Target, the death-on-curing protein: MDEPAIQGRPYVNPPLQAVLDLHGELLAEHGGAPGIRDPGALEASLARPYQLIAYGDERLTIFDLGAAVCASVCRNHPFVDGNKRAAFVALGLVLGLNGFELDAAEREAADIILAFAAGTLTEEALRDWVANHAFDIG

Starting binder, a nanobody (VHH): EVQLVESGGGVVQPGGSLRLSCAASGFTFSDYQMYWYRQAAGIERELIATITPRGRTKYVDSVKGRFTISRDNSENTMYLQMNSLRAEDTGLYYCARPSFDDGLSFYWGQGTLVTVSS

Structure prediction before any mutation:
Amino acid sequence: MDEPAIQGRPYVNPPLQAVLDLHGELLAEHGGAPGIRDPGALEASLARPYQLIAYGDERLTIFDLGAAVCASVCRNHPFVDGNKRAAFVALGLVLGLNGFELDAAEREAADIILAFAAGTLTEEALRDWVANHAFDIG
Amino acid sequence: EVQLVESGGGVVQPGGSLRLSCAASGFTFSDYQMYWYRQAAGIERELIATITPRGRTKYVDSVKGRFTISRDNSENTMYLQMNSLRAEDTGLYYCARPSFDDGLSFYWGQGTLVTVSS
């Protein structure tokens, strides 16, 4: 494949710097210690969409990619603080760069991410939630 | 079992109004983004409106200002209020719920027929 694509359209991945910038804004707003605990973990989490696309499953959707990045940031804890908020930011960037806007209350999104992090929500259920709260802006 | 049952179709004159309903069962209706599609004879089904669980709506240009999608999550029902109907609005109207098994596809109702003629 010459470039990453999903459902016949080019895929645009979140830039690392965009995630770092938005994470910093969230810390300024909500508190917490700054810094990256594991930069490699963050890079790996953001590379997850490319890994999924490389396997070439035609049923793969942008919602799978958003959920996978969100889940990976939750599991890998790349930041000192604010990893759940960073996971939400990364999800929003995957959607926003690819023609969707997340349509959910902030508290509902936080509860879903918390349930995933606590192990009471599967990644598939997270993906289904994403798909039902992604509004097509393209 | 996912079931979607459309109703409210009929014959109206141009400029008239109809209100369509979609009764949903077999799933948690309030969790789903829902869609209205229509199909005229010899044409592919076309999306006409969508509504998110929180009530955010989007319409195709041809129905903006004339059609209003809404939902009542407590009654598991979606609606389409159709005003200022035109001959080109004639067709089968379907409600649809997303399915995630094969990319984005849909569960469909049986459709309700809307005929706009003199």

The site on the target spans helix residues F63, R127, D128 and A131 to H133, strand residues E101 and A134 to D136, and loop residues T61 and D103 to A105. Nanobody numbering is sequential along the chain.

Every structure and binding outcome here is a computer prediction, not a measurement. Each design makes one substitution in the template, the best binder so far, and replaces it only by improving on it.

What does T52->P in the binder's CDR2 do?

Result: It is expected to hurt greatly. T52 hydrogen-bonds to target D103 and rests against D103 and F135, whereas the proline design cannot be placed reliably. Losing the hydroxyl or constraining the backbone may be responsible.

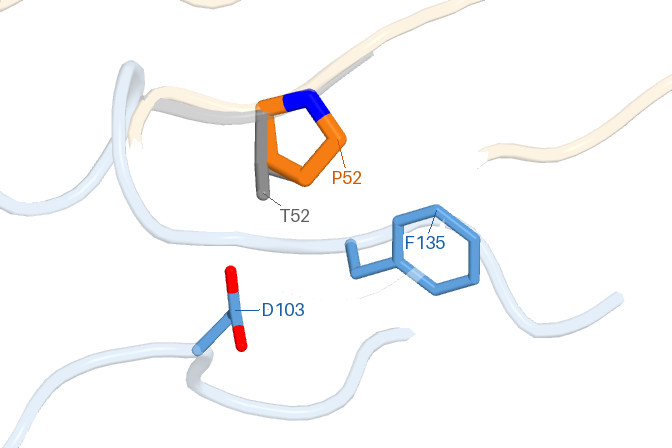
T52->P overlaid on the template's pose, with the old side chain gray, the new one orange, and target D103 and F135 blue. The close-ups each come from a single predicted structure, whose polar contacts are dashed; the discussion ignores those that don't recur across predictions.

How does R54->T in CDR2 fare?

Result: The design is predicted to bind far more weakly. R54 lies along target D103, A104 and A105 and forms a salt bridge with D103. Short, neutral threonine probably cannot replace this, and no dependable pose emerges.

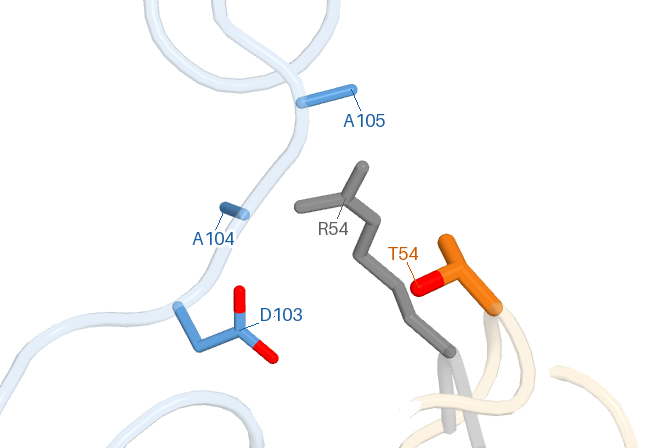
R54->T beside target D103, A104 and A105.

What follows from G103->D in the binder's CDR3?

Result: Much weaker binding is predicted. The glycine only grazes target R59 and T61, and with aspartate the binder's placement is uncertain. Such faint contacts do not explain the loss.

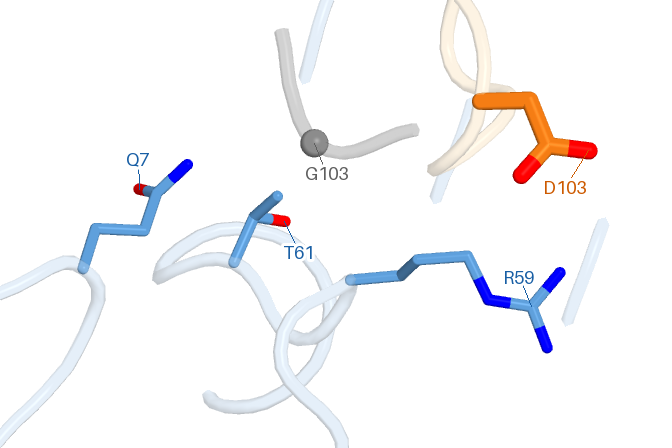
Binder G103->D overlaid on the template's pose, near target Q7, R59 and T61.

How does P53->V in CDR2 affect binding?

Result: It is expected to help, and V53 enters the template. Both residues merely brush target N132 and H133, so valine may act by letting the loop resettle. Binder D31 gains a backbone hydrogen bond to target N132, Q33 bonds to the backbone of target A134, and K58 packs against target D136. Binder Y32, R54 and F100 lose contacts with target N132, A105 and R127, respectively.

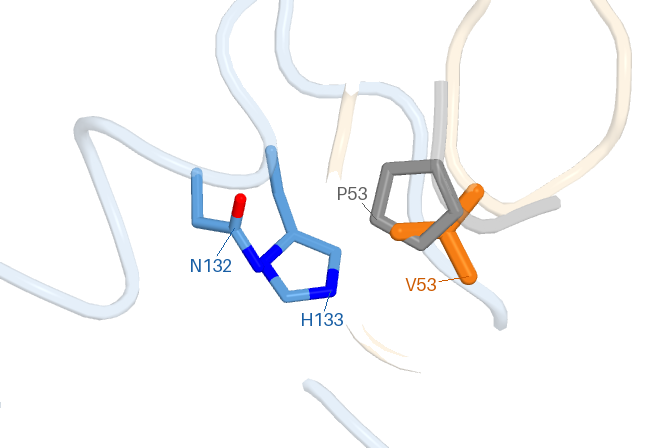
P53->V beside target N132 and H133.

What happens with K58->N in CDR2?

Result: This design is predicted to bind much more weakly. K58 packs against target F135 and D136, holding the latter through a salt bridge and a hydrogen bond to its backbone. Asparagine, which yields no reliable pose, may be too short and polar to cover F135.

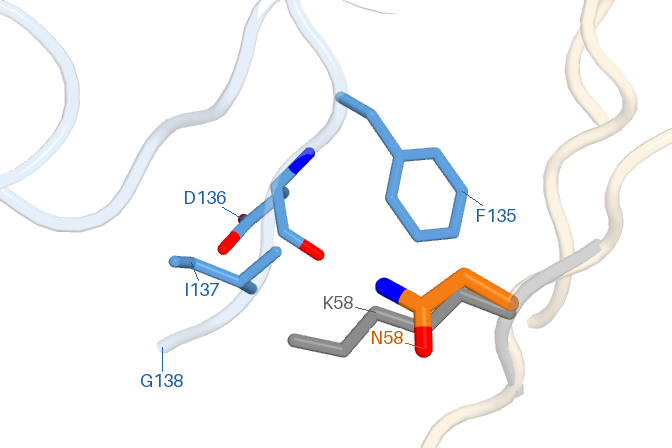
K58->N overlaid on the template's pose, near target F135 to G138.

Does P98->S in CDR3 change anything?

Result: It is expected to hurt badly. P98 hardly reaches target N132, yet the serine design has no clear binding position. The contacts offer no explanation, though a looser loop is possible.

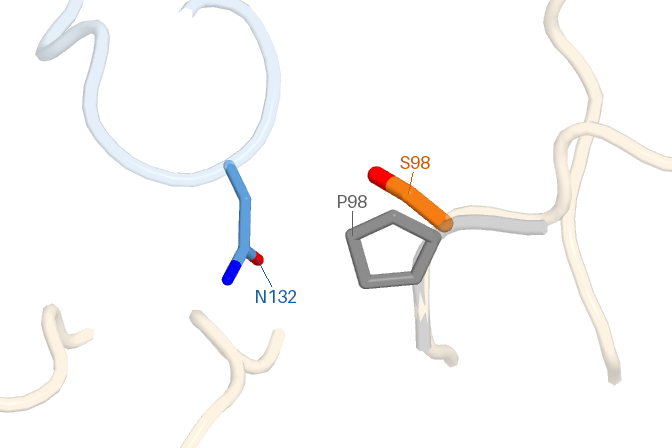
P98->S overlaid on the template's pose, near target N132.

What is the effect of D31->W in CDR1?

Result: Predicted binding falls sharply. D31 hydrogen-bonds to target N132 through its backbone, which tryptophan could in principle also do. The pose nevertheless becomes uncertain, perhaps because the bulky ring disturbs the loop.

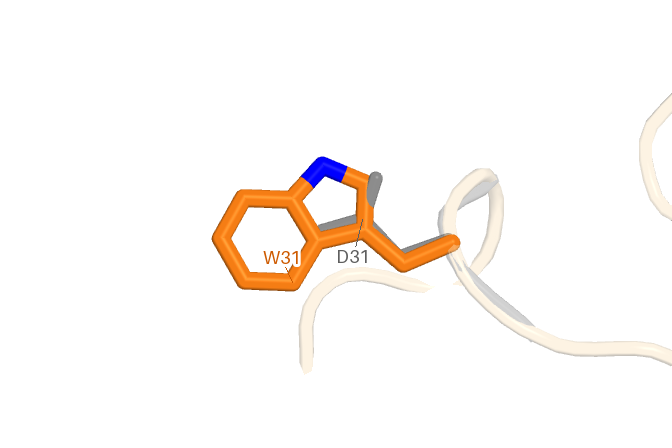
D31->W overlaid on the template's pose, with no target residue close enough to draw.

How does F100->Y in CDR3 compare with the template?

Result: It is predicted to bind far more weakly. F100 sits against target D128, A131 and N132, while tyrosine gives no trustworthy pose. The added hydroxyl may be hard to accommodate on this helix.

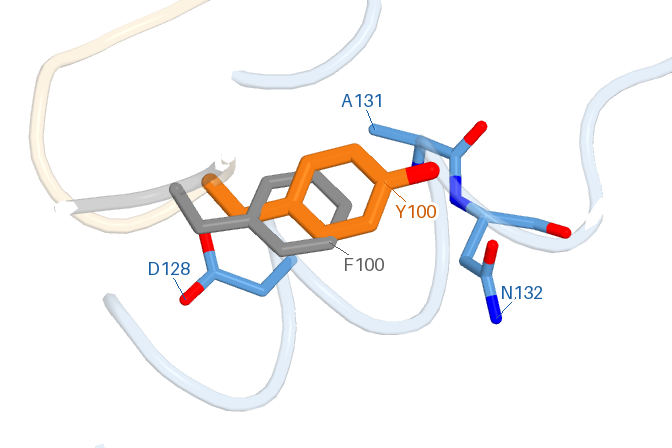
F100->Y overlaid on the template's pose, near target D128, A131 and N132.

What does Q33->I in CDR1 do?

Result: The substitution is expected to hurt severely. Q33 hydrogen-bonds through its backbone to target N132 and also bonds to the backbone of target A134. Isoleucine's side chain cannot hydrogen-bond, which may be why no convincing complex forms.

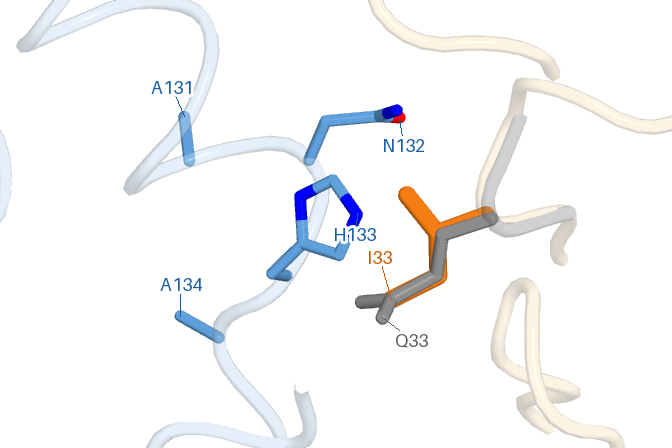
Q33->I beside target A131 to A134.

How does P98->R in CDR3 fare?

Result: The design is predicted to bind more tightly and becomes the template. Where proline skimmed target N132, arginine packs against target A131, suggesting that its reach is useful. Binder K58 meanwhile loses its packing and hydrogen bond with target D136.

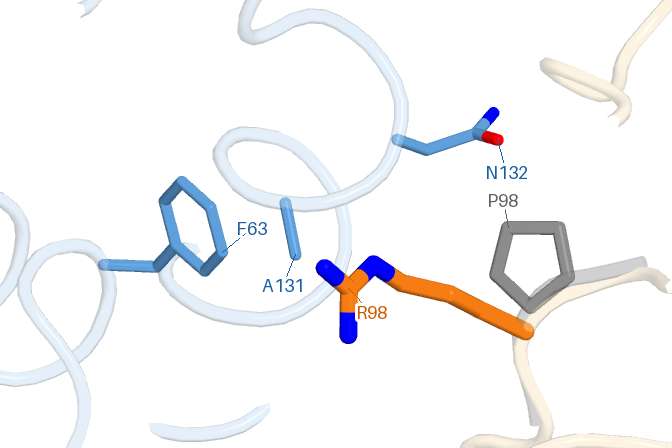
P98->R beside target F63, A131 and N132.

What comes of R56->L in CDR2?

Result: Predicted binding is about the same, so R56 stays. Leucine gives up salt bridges to target E101 and D103 but still lies against D103 and F135, while binder R98 gains contact with target F63. Packing may matter more than charge here.

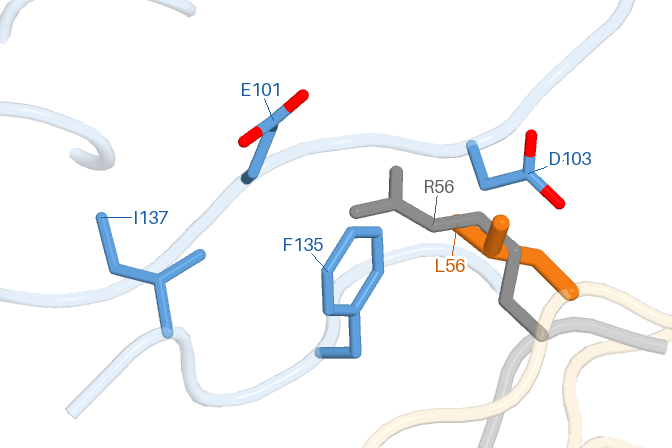
R56->L beside target E101, D103, F135 and I137.

How does L104->Y in the binder's CDR3 affect binding?

Result: It is expected to make little difference, and L104 is kept. Leucine covers target T61, F63, R127 and A131. Tyrosine instead meets target R59, T61 and D64 and hydrogen-bonds to D64 and R127, while binder R54 loses its salt bridge. The gains and losses seem to cancel.

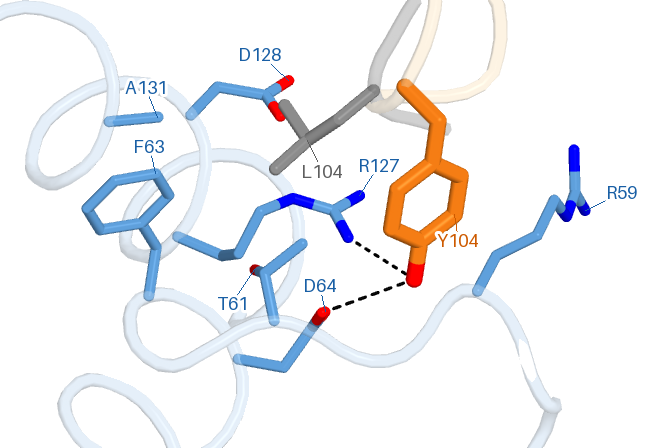
L104->Y among target R59, T61, F63, D64, R127 and A131.

What happens with F100->H in CDR3?

Result: Far weaker binding is predicted. Phenylalanine presses against target D128 and N132, but histidine only brushes R127 and D128, and binder L104 loses target F63, R127 and A131. Binder K58 regains its hydrogen bond to target D136 and R98 reaches target F63, without making up the difference. Together with the tyrosine design, this suggests a need for a wholly nonpolar ring.

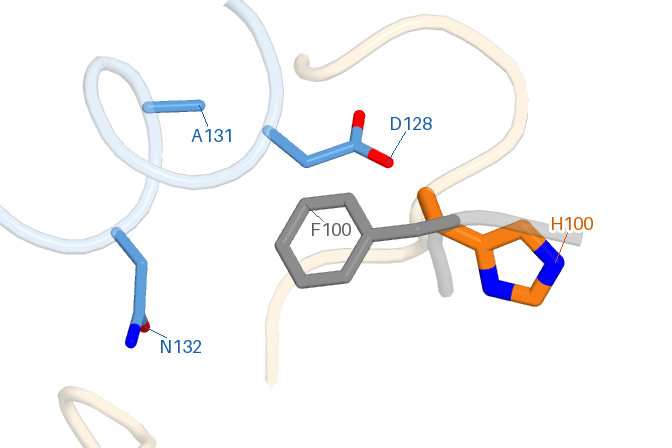
F100->H beside target D128, A131 and N132.

What does V53->P, restoring the starting residue in CDR2, do?

Result: It is expected to hurt greatly. Valine lightly touches target N132 and H133, and proline only N132. Binder R54 regains target A105, but R98 loses target A131, so the effect may spread beyond CDR2.

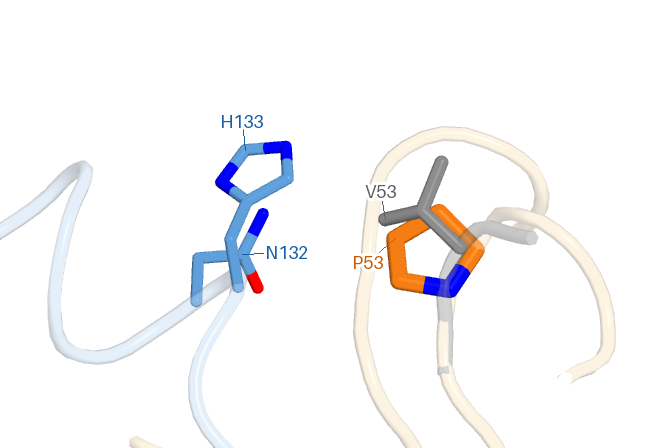
V53->P beside target N132 and H133.

How does G103->R in the binder's CDR3 fare?

Result: Predicted binding is essentially unchanged, and glycine stays. In this template it grazes target E124 and R127. Arginine packs against target R59, where repulsion between like charges may offset the added contact.

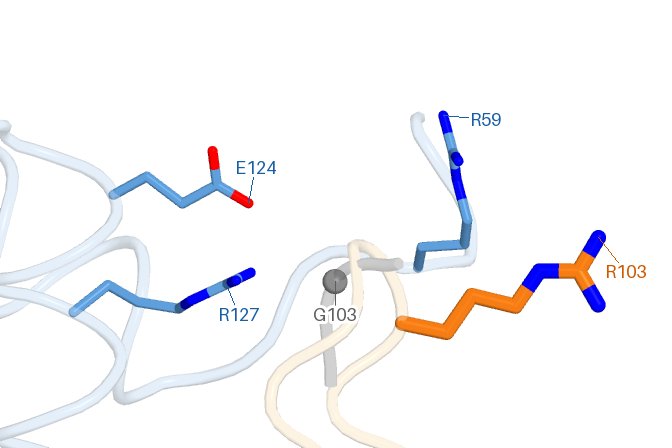
Binder G103->R near target R59, E124 and R127.

What is the effect of K58->I in CDR2?

Result: It is expected to help, and I58 joins the template. By now lysine contacts only target F135. Isoleucine keeps that contact, and binder R54 regains target A105. Given the asparagine design, this position probably needs a hydrocarbon surface against the ring, which isoleucine supplies without a charge.

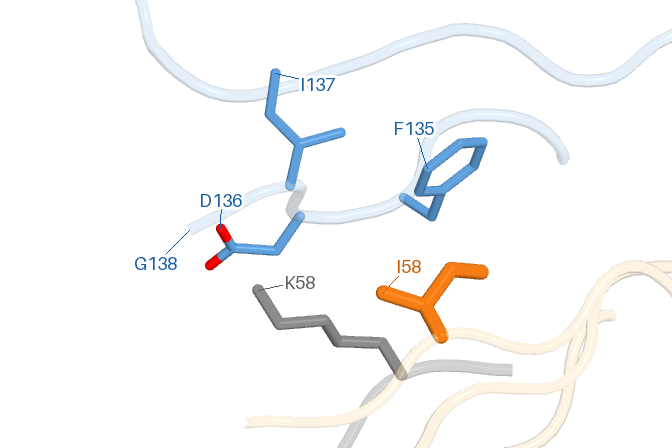
K58->I beside target F135 to G138.

What does V53->P do with I58 in place?

Result: The design is predicted to bind much more weakly. Valine now packs against target H133, while proline leaves the pose unresolved. Proline's rigid backbone again seems to suit this loop poorly.

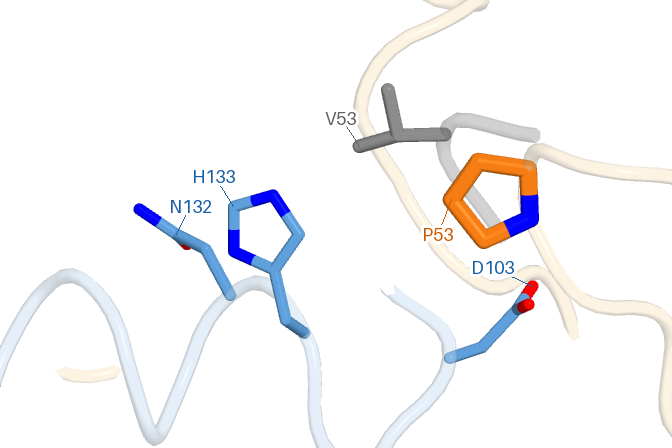
V53->P near target D103, N132 and H133.

How does R98->L in CDR3 compare with the template?

Result: It is expected to hurt, so R98 stays. Arginine spans target F63 and A131, whereas leucine reaches only A131, probably because it is shorter.

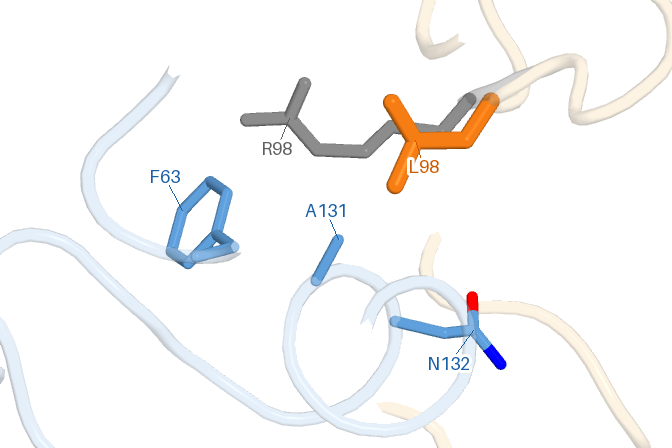
R98->L beside target F63, A131 and N132.

The best design carries P53->V, P98->R and K58->I. It is predicted to bind far more tightly than the starting nanobody, with a confidently modelled interface.

Its sequence: EVQLVESGGGVVQPGGSLRLSCAASGFTFSDYQMYWYRQAAGIERELIATITVRGRTIYVDSVKGRFTISRDNSENTMYLQMNSLRAEDTGLYYCARRSFDDGLSFYWGQGTLVTVSS

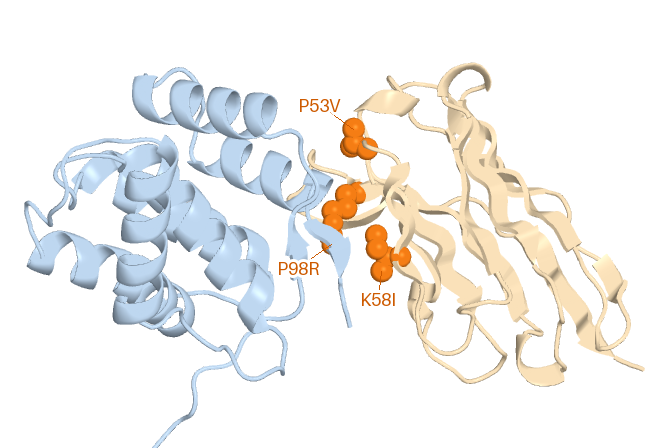
The whole final complex, with the target pale blue, the binder pale orange, and the side chains of V53, I58 and R98 as orange spheres.

Against this target, the predictions favor polar anchors flanked by nonpolar packing. In CDR1, binder D31 and Q33 hydrogen-bond through their backbones to target N132, and the glutamine also bonds to target A134. In CDR2, target D103 is best served by a small hydroxyl side chain at binder position 52 and a long, positive one at 54. Valine is preferred at 53, beside target H133, while target F135 favors hydrocarbon surface from binder positions 56 and 58, where charge appears dispensable.

In CDR3, the predictions favor a long side chain at 98 that reaches target F63 and A131, phenylalanine at 100 against the helix, and a large residue such as leucine or tyrosine at 104. The binder residues they advise against are tryptophan at 31, isoleucine at 33, proline at 52 or 53, short polar residues at 54, 58 or 98, polar rings at 100, and aspartate at 103.